# Designing a minibinder against a single-stranded DNA-binding protein

The starting design was a 67-residue minibinder modelled against a single-stranded DNA-binding protein from Peptostreptococcaceae.

Target sequence: MNNVCLVGRLTKDPEFKYIPKSGTPVATFTIAIDRDYVNKEGQKETDFIPVEVMGKSAEYCASYITKGRLVALKGEIRVDSYTDKKTEEKKDIYESSYKDGNVFRK

Starting binder: SRSVLEEMREDYEELVRVLRANGIDSPDDLRAARAGYDELVAEVERDGVEDADDYDYRLILPLADRQ

This is the structural model for those sequences.
Amino acid sequence: MNNVCLVGRLTKDPEFKYIPKSGTPVATFTIAIDRDYVNKEGQKETDFIPVEVMGKSAEYCASYITKGRLVALKGEIRVDSYTDKKTEEKKDIYESSYKDGNVFRK
Amino acid sequence: SRSVLEEMREDYEELVRVLRANGIDSPDDLRAARAGYDELVAEVERDGVEDADDYDYRLILPLADRQ
């Protein structure tokens, strides 16, 4: 079972595209999630979690969800095979959301 | 197998249950989430179930706008 619920705010408007062969709509964006704890400097830290949505939810996101909107989502955590340095930021983002204990906190 | 609309309904009910359990249960938040769910359902019904079968995050719903 791979199932996660997240609440956070979009950092930018979603990017939208169709997959060329299938025509499947895809929306991508990042949500900001504040941690429940303050660090030892007394500051709340924020986690940035990349999100990829396909299908009708992607069309919905592109049409109705914009930068700064608070959203709730239900989905799954995926870790893609990666190749290299051109996707280093993307690799780090996937590792951050996987290593981010806040995704698994109740 | 179940239809995509049945799966969407179950996901919606589970997400709302989890939101309430975590203190996200204001009337405004639940109203915004329901409106987003209803719109997504309308889009699926208009375009057919096969276009909605395959997405990484199955359900994304707005909450109350707290700007």
């Amino acid at each position: 079972m791979n199932n996660v619920c997240l609440v956070g705010r979009l950092t930018k408007d979603p990017e939208f595209k169709y997959i060329p062969k299938s025509g499947t709509p895809v929306a991508t964006f990042t949500i900001a999630i504040d941690r429940d704890y303050v660090n030892k400097e007394g500051q709340k830290e924020t986690d940035f979690i990349p999100v990829e949505v396909m299908g009708k939810s992607a069309e919905y996101c592109a049409s109705y969800i914009t930068k700064g909107r608070l959203v709730a989502l239900k989905g799954e955590i995926r870790v893609d095979s990666y190749t290299d340095k051109k996707t280093e930021e993307k690799k780090d983002i996937y590792e951050s959301s996987y290593k981010d204990g806040n995704v698994f906190r109740k | 197998s179940r239809s995509v609309l049945e799966e969407m309904r179950e996901d919606y009910e589970e997400l709302v249950r989890v939101l309430r359990a975590n203190g996200i249960d204001s009337p405004d938040d639940l109203r915004a989430a329901r409106a987003g769910y209803d719109e997504l359902v309308a889009e699926v019904e208009r375009d057919g179930v096969e276009d909605a079968d395959d997405y990484d995050y199955r359900l994304i719903l707005p909450l109350a706008d707290r700007q």

The binder's first helix lay across a target sheet, with L15 against target C5, A72, L73 and K74, and D11 forming a salt bridge to that lysine. Its second helix met the target helix bearing K56, Y60 and Y64. Binder residues 59 to 63 ran alongside target strand residues 70 to 74, joined by backbone hydrogen bonds.

All structures and binding effects described here were computed, and none was measured. Each variant was built on, and compared with, the best design up to that point, called the reference.

## 1. R58I/A64P

Both swaps fell in binder loops, where R58 made a backbone hydrogen bond to target S57 and A64 grazed target L70. The pair was expected to leave binding about as it was, and the reference stood. I58 kept the bond and packed against target V53 and L73, but binder I60 lost V53, so one contact may simply have replaced another.

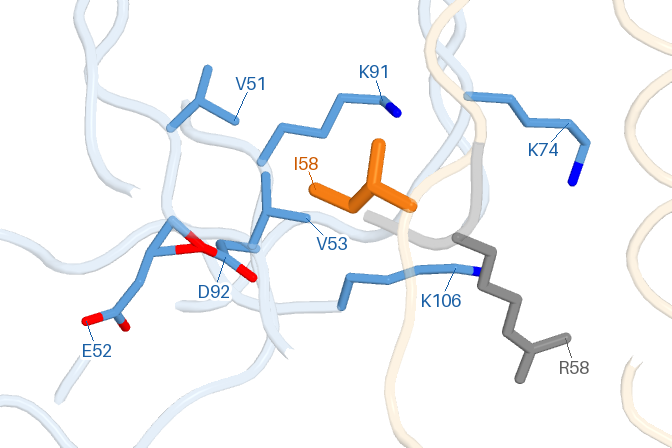
R58I near target V53 and K74, with the old side chain gray, the new one orange and target residues blue. Each close-up shows one of several predicted models, with close polar atoms joined by dashes; the text goes by what most predictions agree on, which may be fewer bonds.

## 2. G36F/R58Y

G36, in the binder's second helix, barely reached target Y60, while R58 bonded to target S57. This variant probably bound about as tightly as the reference and was set aside. F36 met target Y64, and Y58 spread over target V53, M54, S57 and G101. However, the pose shifted and binder L63 lost target V71, perhaps offsetting the added aromatic packing.

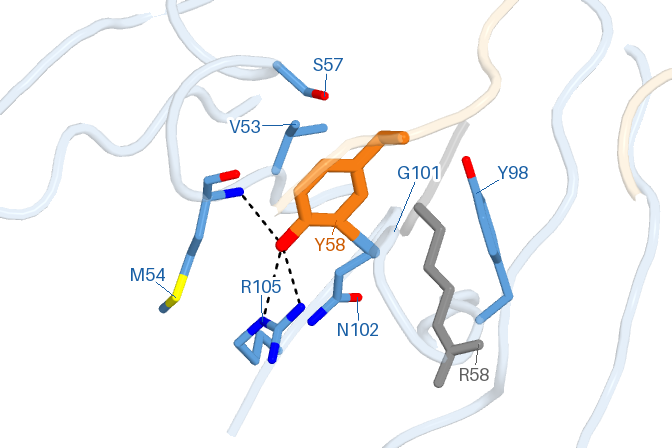
R58Y with target V53, M54, S57 and G101.

## 3. G36S/L40F/R58I/P62V

Alongside swaps at 36 and 58, this variant changed helical L40, which rested on target K56, and strand residue P62, which brushed target Y60 and residues 69 to 71. The predicted verdict was an improved binder, and it became the reference.

In a shifted pose, S36 hydrogen-bonded to target Y60, F40 packed on target S57 and Y60, and V62 on target Y60 and I65. I58 touched target V53, and binder E43 gained a salt bridge to target K56. Enclosing the tyrosine plausibly helped, though this comparison could not divide the credit.

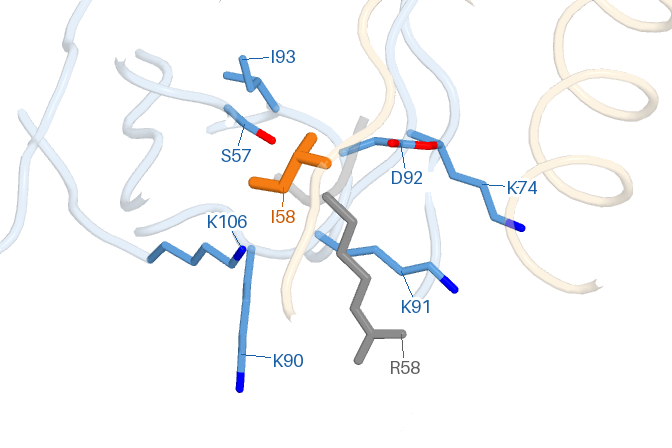
R58I with target S57, K74, K90 and K106.

## 4. V62P

This swap restored proline where binder V62 packed against target Y60 and I65. It was expected to weaken binding, so valine stayed. P62 packed on target R69 instead, and the binder's first helix lost contacts with target C5, V7 and K74. Valine favors strand geometry, whereas proline constrains the backbone and lacks an amide hydrogen. The reversal suggested that valine had contributed to the preceding gain.

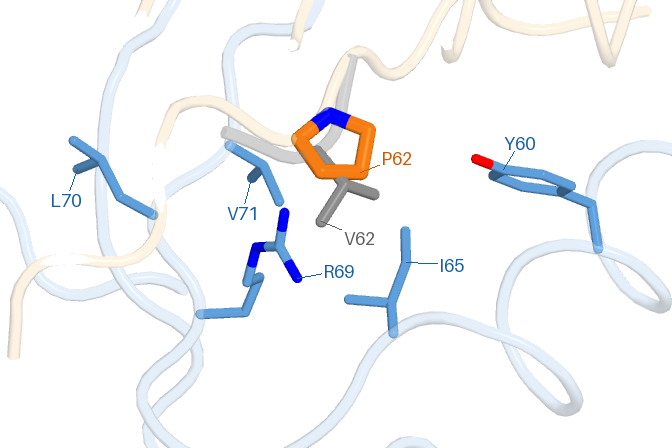
V62P with target Y60, I65 and R69.

## 5. L15D/I24V/D56K/L59F

Binder L15 sat on target C5 and residues 72 to 74. In the loops, I24 grazed target V7, L59 grazed target residues 72 to 74, and D56 had no stable partner. The variant probably bound far less tightly and was dropped. No reliable pose emerged. Burying aspartate in the leucine's largely nonpolar site was a likely cause, although the other swaps could have contributed.

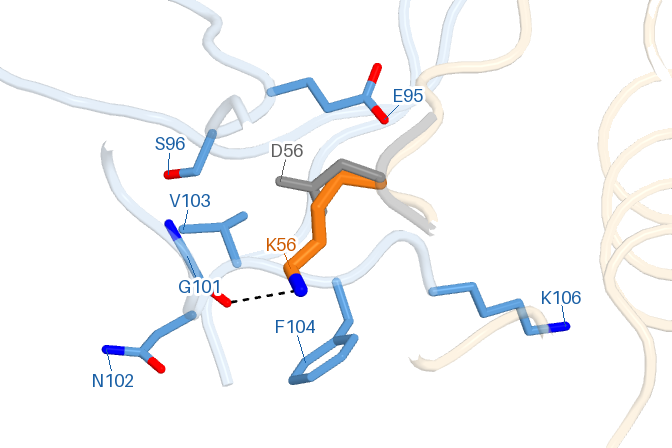
D56K with target E95, S96, F104 and K106.

## 6. E39A/F40Q

Binder E39 and F40 both leaned on target Y60, and F40 also touched target S57. The computed verdict was a roughly equivalent binder, leaving the reference unchanged. A39 made no lasting contact, Q40 still packed on the tyrosine, and binder E43 lost its salt bridge to target K56. Apparently neither glutamate at 39 nor an aromatic ring at 40 was essential.

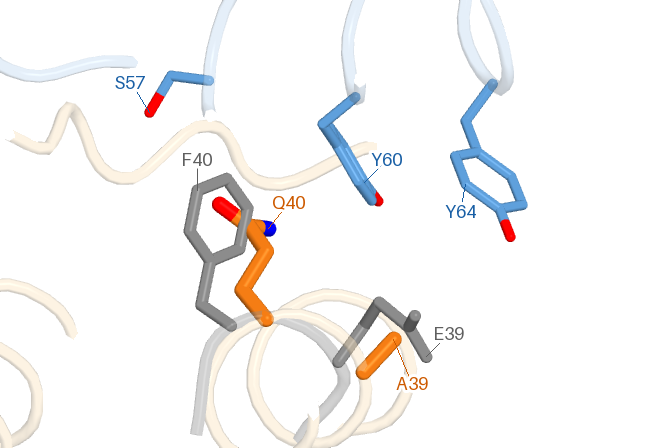
E39A/F40Q with target S57, Y60 and Y64.

## 7. I24L

I24, in the loop after the binder's first helix, only skimmed target V7. Leucine was expected to improve binding, and this variant became the reference. L24 packed on target L70, although binder L19 lost target V7 and binder D65 lost a salt bridge to target R69. Leucine branches farther from the backbone than isoleucine, which probably let it fit this nonpolar patch better.

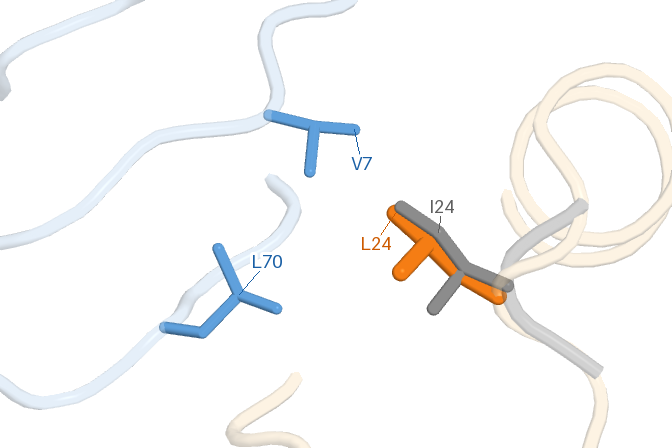
I24L with target V7 and L70.

## 8. L24E

The next swap placed glutamate where binder L24 rested on target L70. It probably left the binder holding less tightly, and leucine was retained. E24 made only glancing contact with target V7 and L70. A carboxylate is costly to strip of water, and these hydrocarbon neighbors offered no compensating bond, supporting a need for nonpolar packing here.

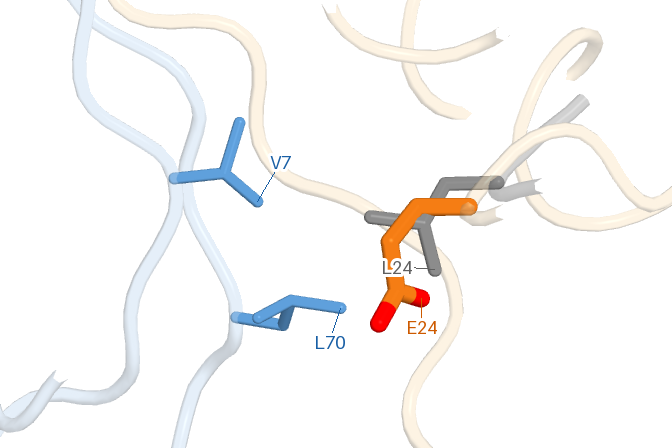
L24E with target V7 and L70.

## 9. L19E/E39R

L19, in the binder's first helix, packed on target A72, and E39 on target Y60. The predicted verdict was a severely impaired binder, which was discarded. E19 still lay against A72, R39 reached target Y60 and Y64, and binder E43 stopped packing on target K56. Charge against the nonpolar alanine seemed the likelier problem, since position 39 had tolerated change before, but neither swap was tested alone.

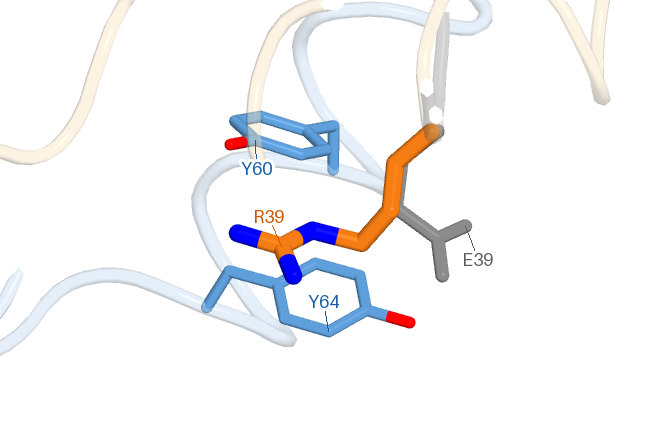
E39R with target Y60 and Y64.

## 10. E14Q/E39F

Binder E14, in the first helix, touched target C5 and formed a salt bridge with target K74, while E39 lay on target Y60. These swaps were expected to leave binding much the same and were not kept. Q14 retained the packing and hydrogen-bonded to K74, and F39 added target Y64. A neutral polar partner seemed adequate at 14, though opposing effects could have cancelled.

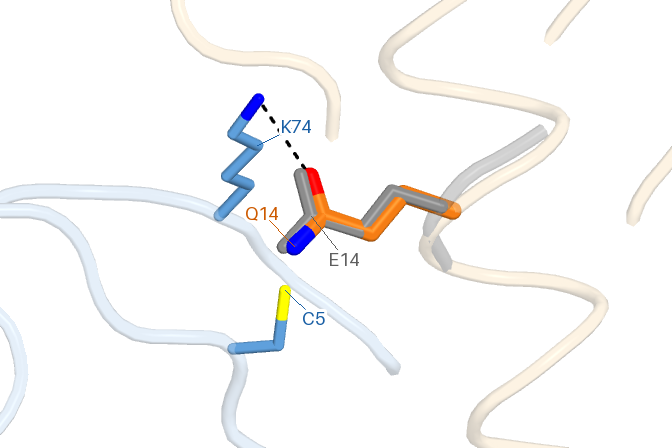
E14Q with target C5 and K74.

## 11. E39I/F40L/Y55M/D56F

Binder E39 and F40 contacted target Y60. In the loop before the strand, Y55 brushed target K56 and D56 had no steady contact. The variant probably bound much less tightly, so the reference held. I39 and L40 still met the tyrosine, M55 grazed target G101, and F56 packed on target M54. Yet the pose moved, separating binder L15 from target A72 and binder E43 from target K56. Those losses may have outweighed the new hydrophobic contacts.

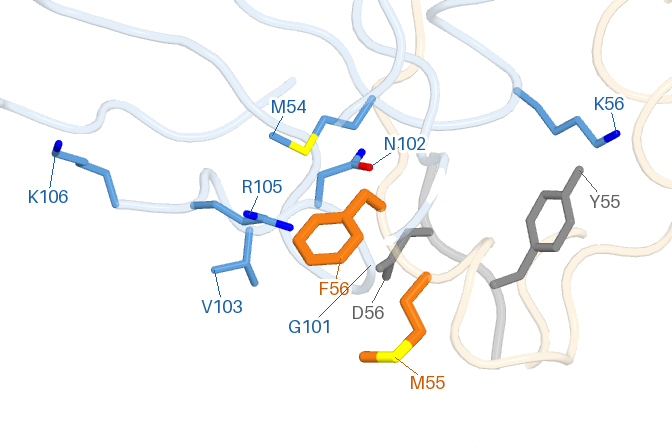
Y55M/D56F with target M54, K56 and G101.

## 12. I58L/I60F

Binder I58 packed on target V53, and strand residue I60 on target V71 and L73. The modelled verdict was an impaired binder, and both isoleucines stayed. L58 kept V53 and added target R105, while F60 reached target Y60, C61, I65 and L73. Binder S36 lost its hydrogen bond to target Y60. The larger ring may have crowded the site, although the contacts alone did not establish this.

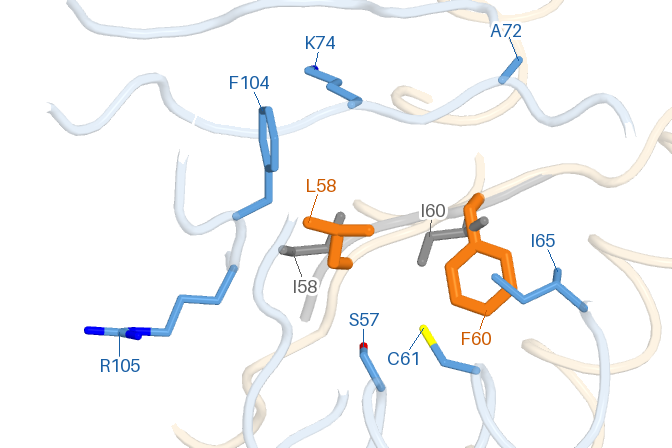
I58L/I60F with target S57, C61, I65 and R105.

## 13. E39W/F40I/Y57D/L63M

Binder E39 and F40 lay against target Y60, and loop residue Y57 grazed target S57. L63, just past the strand, packed on target L70 and made backbone hydrogen bonds to target R69 and L70. The combination was expected to weaken binding greatly and was not adopted. W39 hydrogen-bonded to target Y64 and I40 kept Y60, but D57 sat near target E76, and M63 lost the bond to R69. Charge repulsion and a looser backbone pairing were both plausible causes.

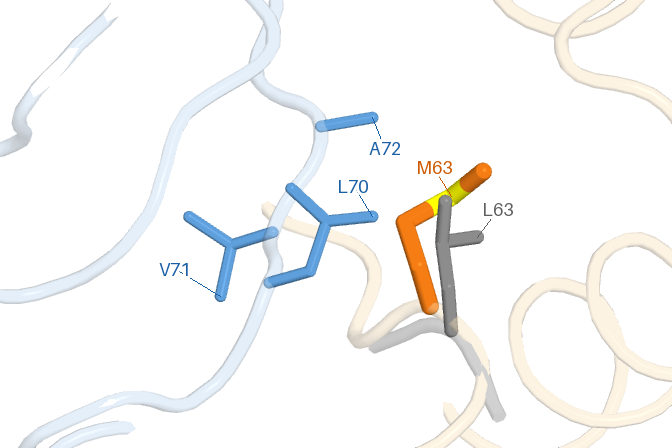
L63M with target L70, V71 and A72.

## 14. V18K/D56Q/I60W/L61Y

Binder V18, in the first helix, packed on target C5, while D56 lacked a regular partner. In the strand, I60 touched target V71 and L73, and L61 paired its backbone with target A72. This variant probably bound far more weakly and was abandoned. It had no dependable pose to inspect. Bulky rings in the strand or a charge beside the cysteine could have disrupted the fit.

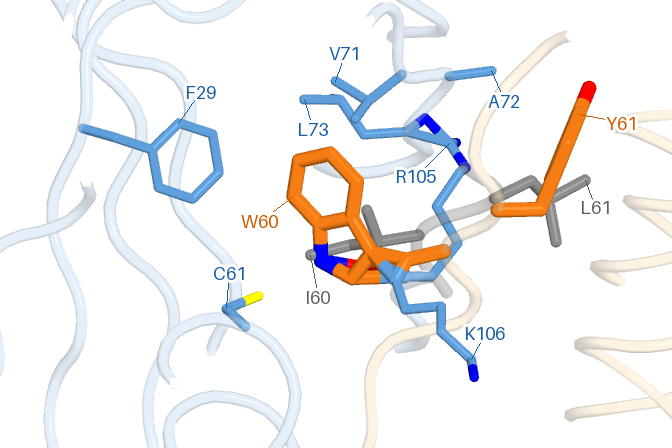
I60W/L61Y with target F29, C61, V71, A72 and L73.

## 15. L15F/L19Y/L59V/A64G

Binder L15 and L19 shared target A72, with L15 also covering target C5, L73 and K74. L59 made a backbone bond to target K74, and A64 brushed target R69. The predicted verdict was a greatly impaired binder, and the reference remained. The pose was too uncertain to assign contacts. Aromatic rings may have been too large for the space between helix and sheet, but no swap was isolated.

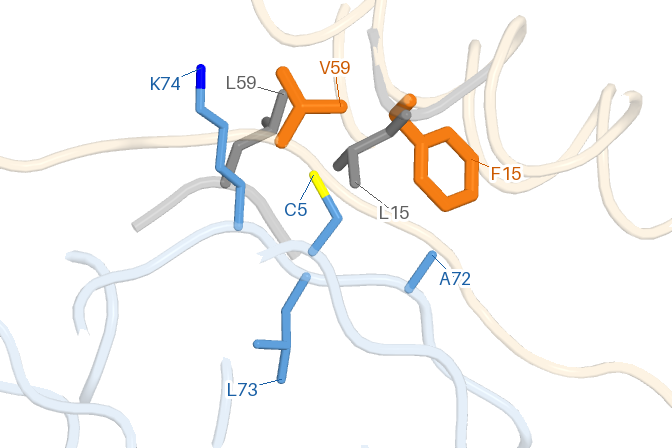
L15F/L59V, laid onto the reference's pose, with target C5, A72, L73 and K74.

## 16. N22Q/D65P

N22, late in the binder's first helix, had no consistent target contact, and loop residue D65 barely met target R69. The pair was expected to improve binding and became the reference. Q22 packed on target V7 and P65 on target R69, while binder L19 regained V7 and binder V62 gained target V71. Glutamine's extra reach and proline's stiffening of the loop could each have helped.

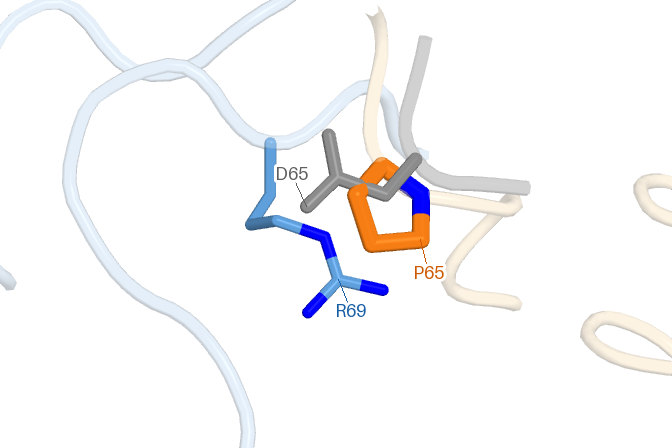
D65P with target R69.

## What the target wants from a binder

Variant 16 was the best overall, carrying N22Q/I24L/G36S/L40F/R58I/P62V/D65P. It was predicted to bind far better than the starting design, with a confidently modelled interface.

Final binder: SRSVLEEMREDYEELVRVLRAQGLDSPDDLRAARASYDEFVAEVERDGVEDADDYDYILILVLAPRQ

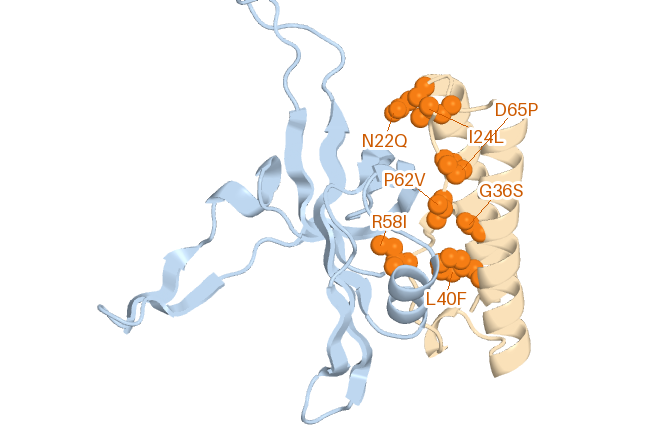
The final complex, with the target pale blue, the binder pale orange and side chains that differ from the start as orange spheres.

The predictions favored a binder strand paired with target residues 70 to 74 through the backbones of binder L59, L61 and L63, with isoleucine at 60 and valine at 62. Against the nonpolar patch of target C5, V7, L70 and A72, they favored leucines at binder positions 15, 19 and 24. Single swaps gave the firmest evidence, supporting valine over proline at 62 and leucine over isoleucine or glutamate at 24.

Around this core, binder D11 and E14 paired with target K74, binder E43 and D47 with target K56, and binder S36 with target Y60. Binder I58, Q22 and P65 added packing, though their separate contributions were unresolved. Positions 14, 39 and 40 tolerated some substitutions.

On evidence from combined swaps, the predictions disfavored charges at binder positions 15, 18 and 19, aromatic bulk at 15, 19, 60 and 61, and an acid near target E76. Overall, they favored moderately sized hydrophobic side chains on the sheet, with charged groups placed beside complementary partners.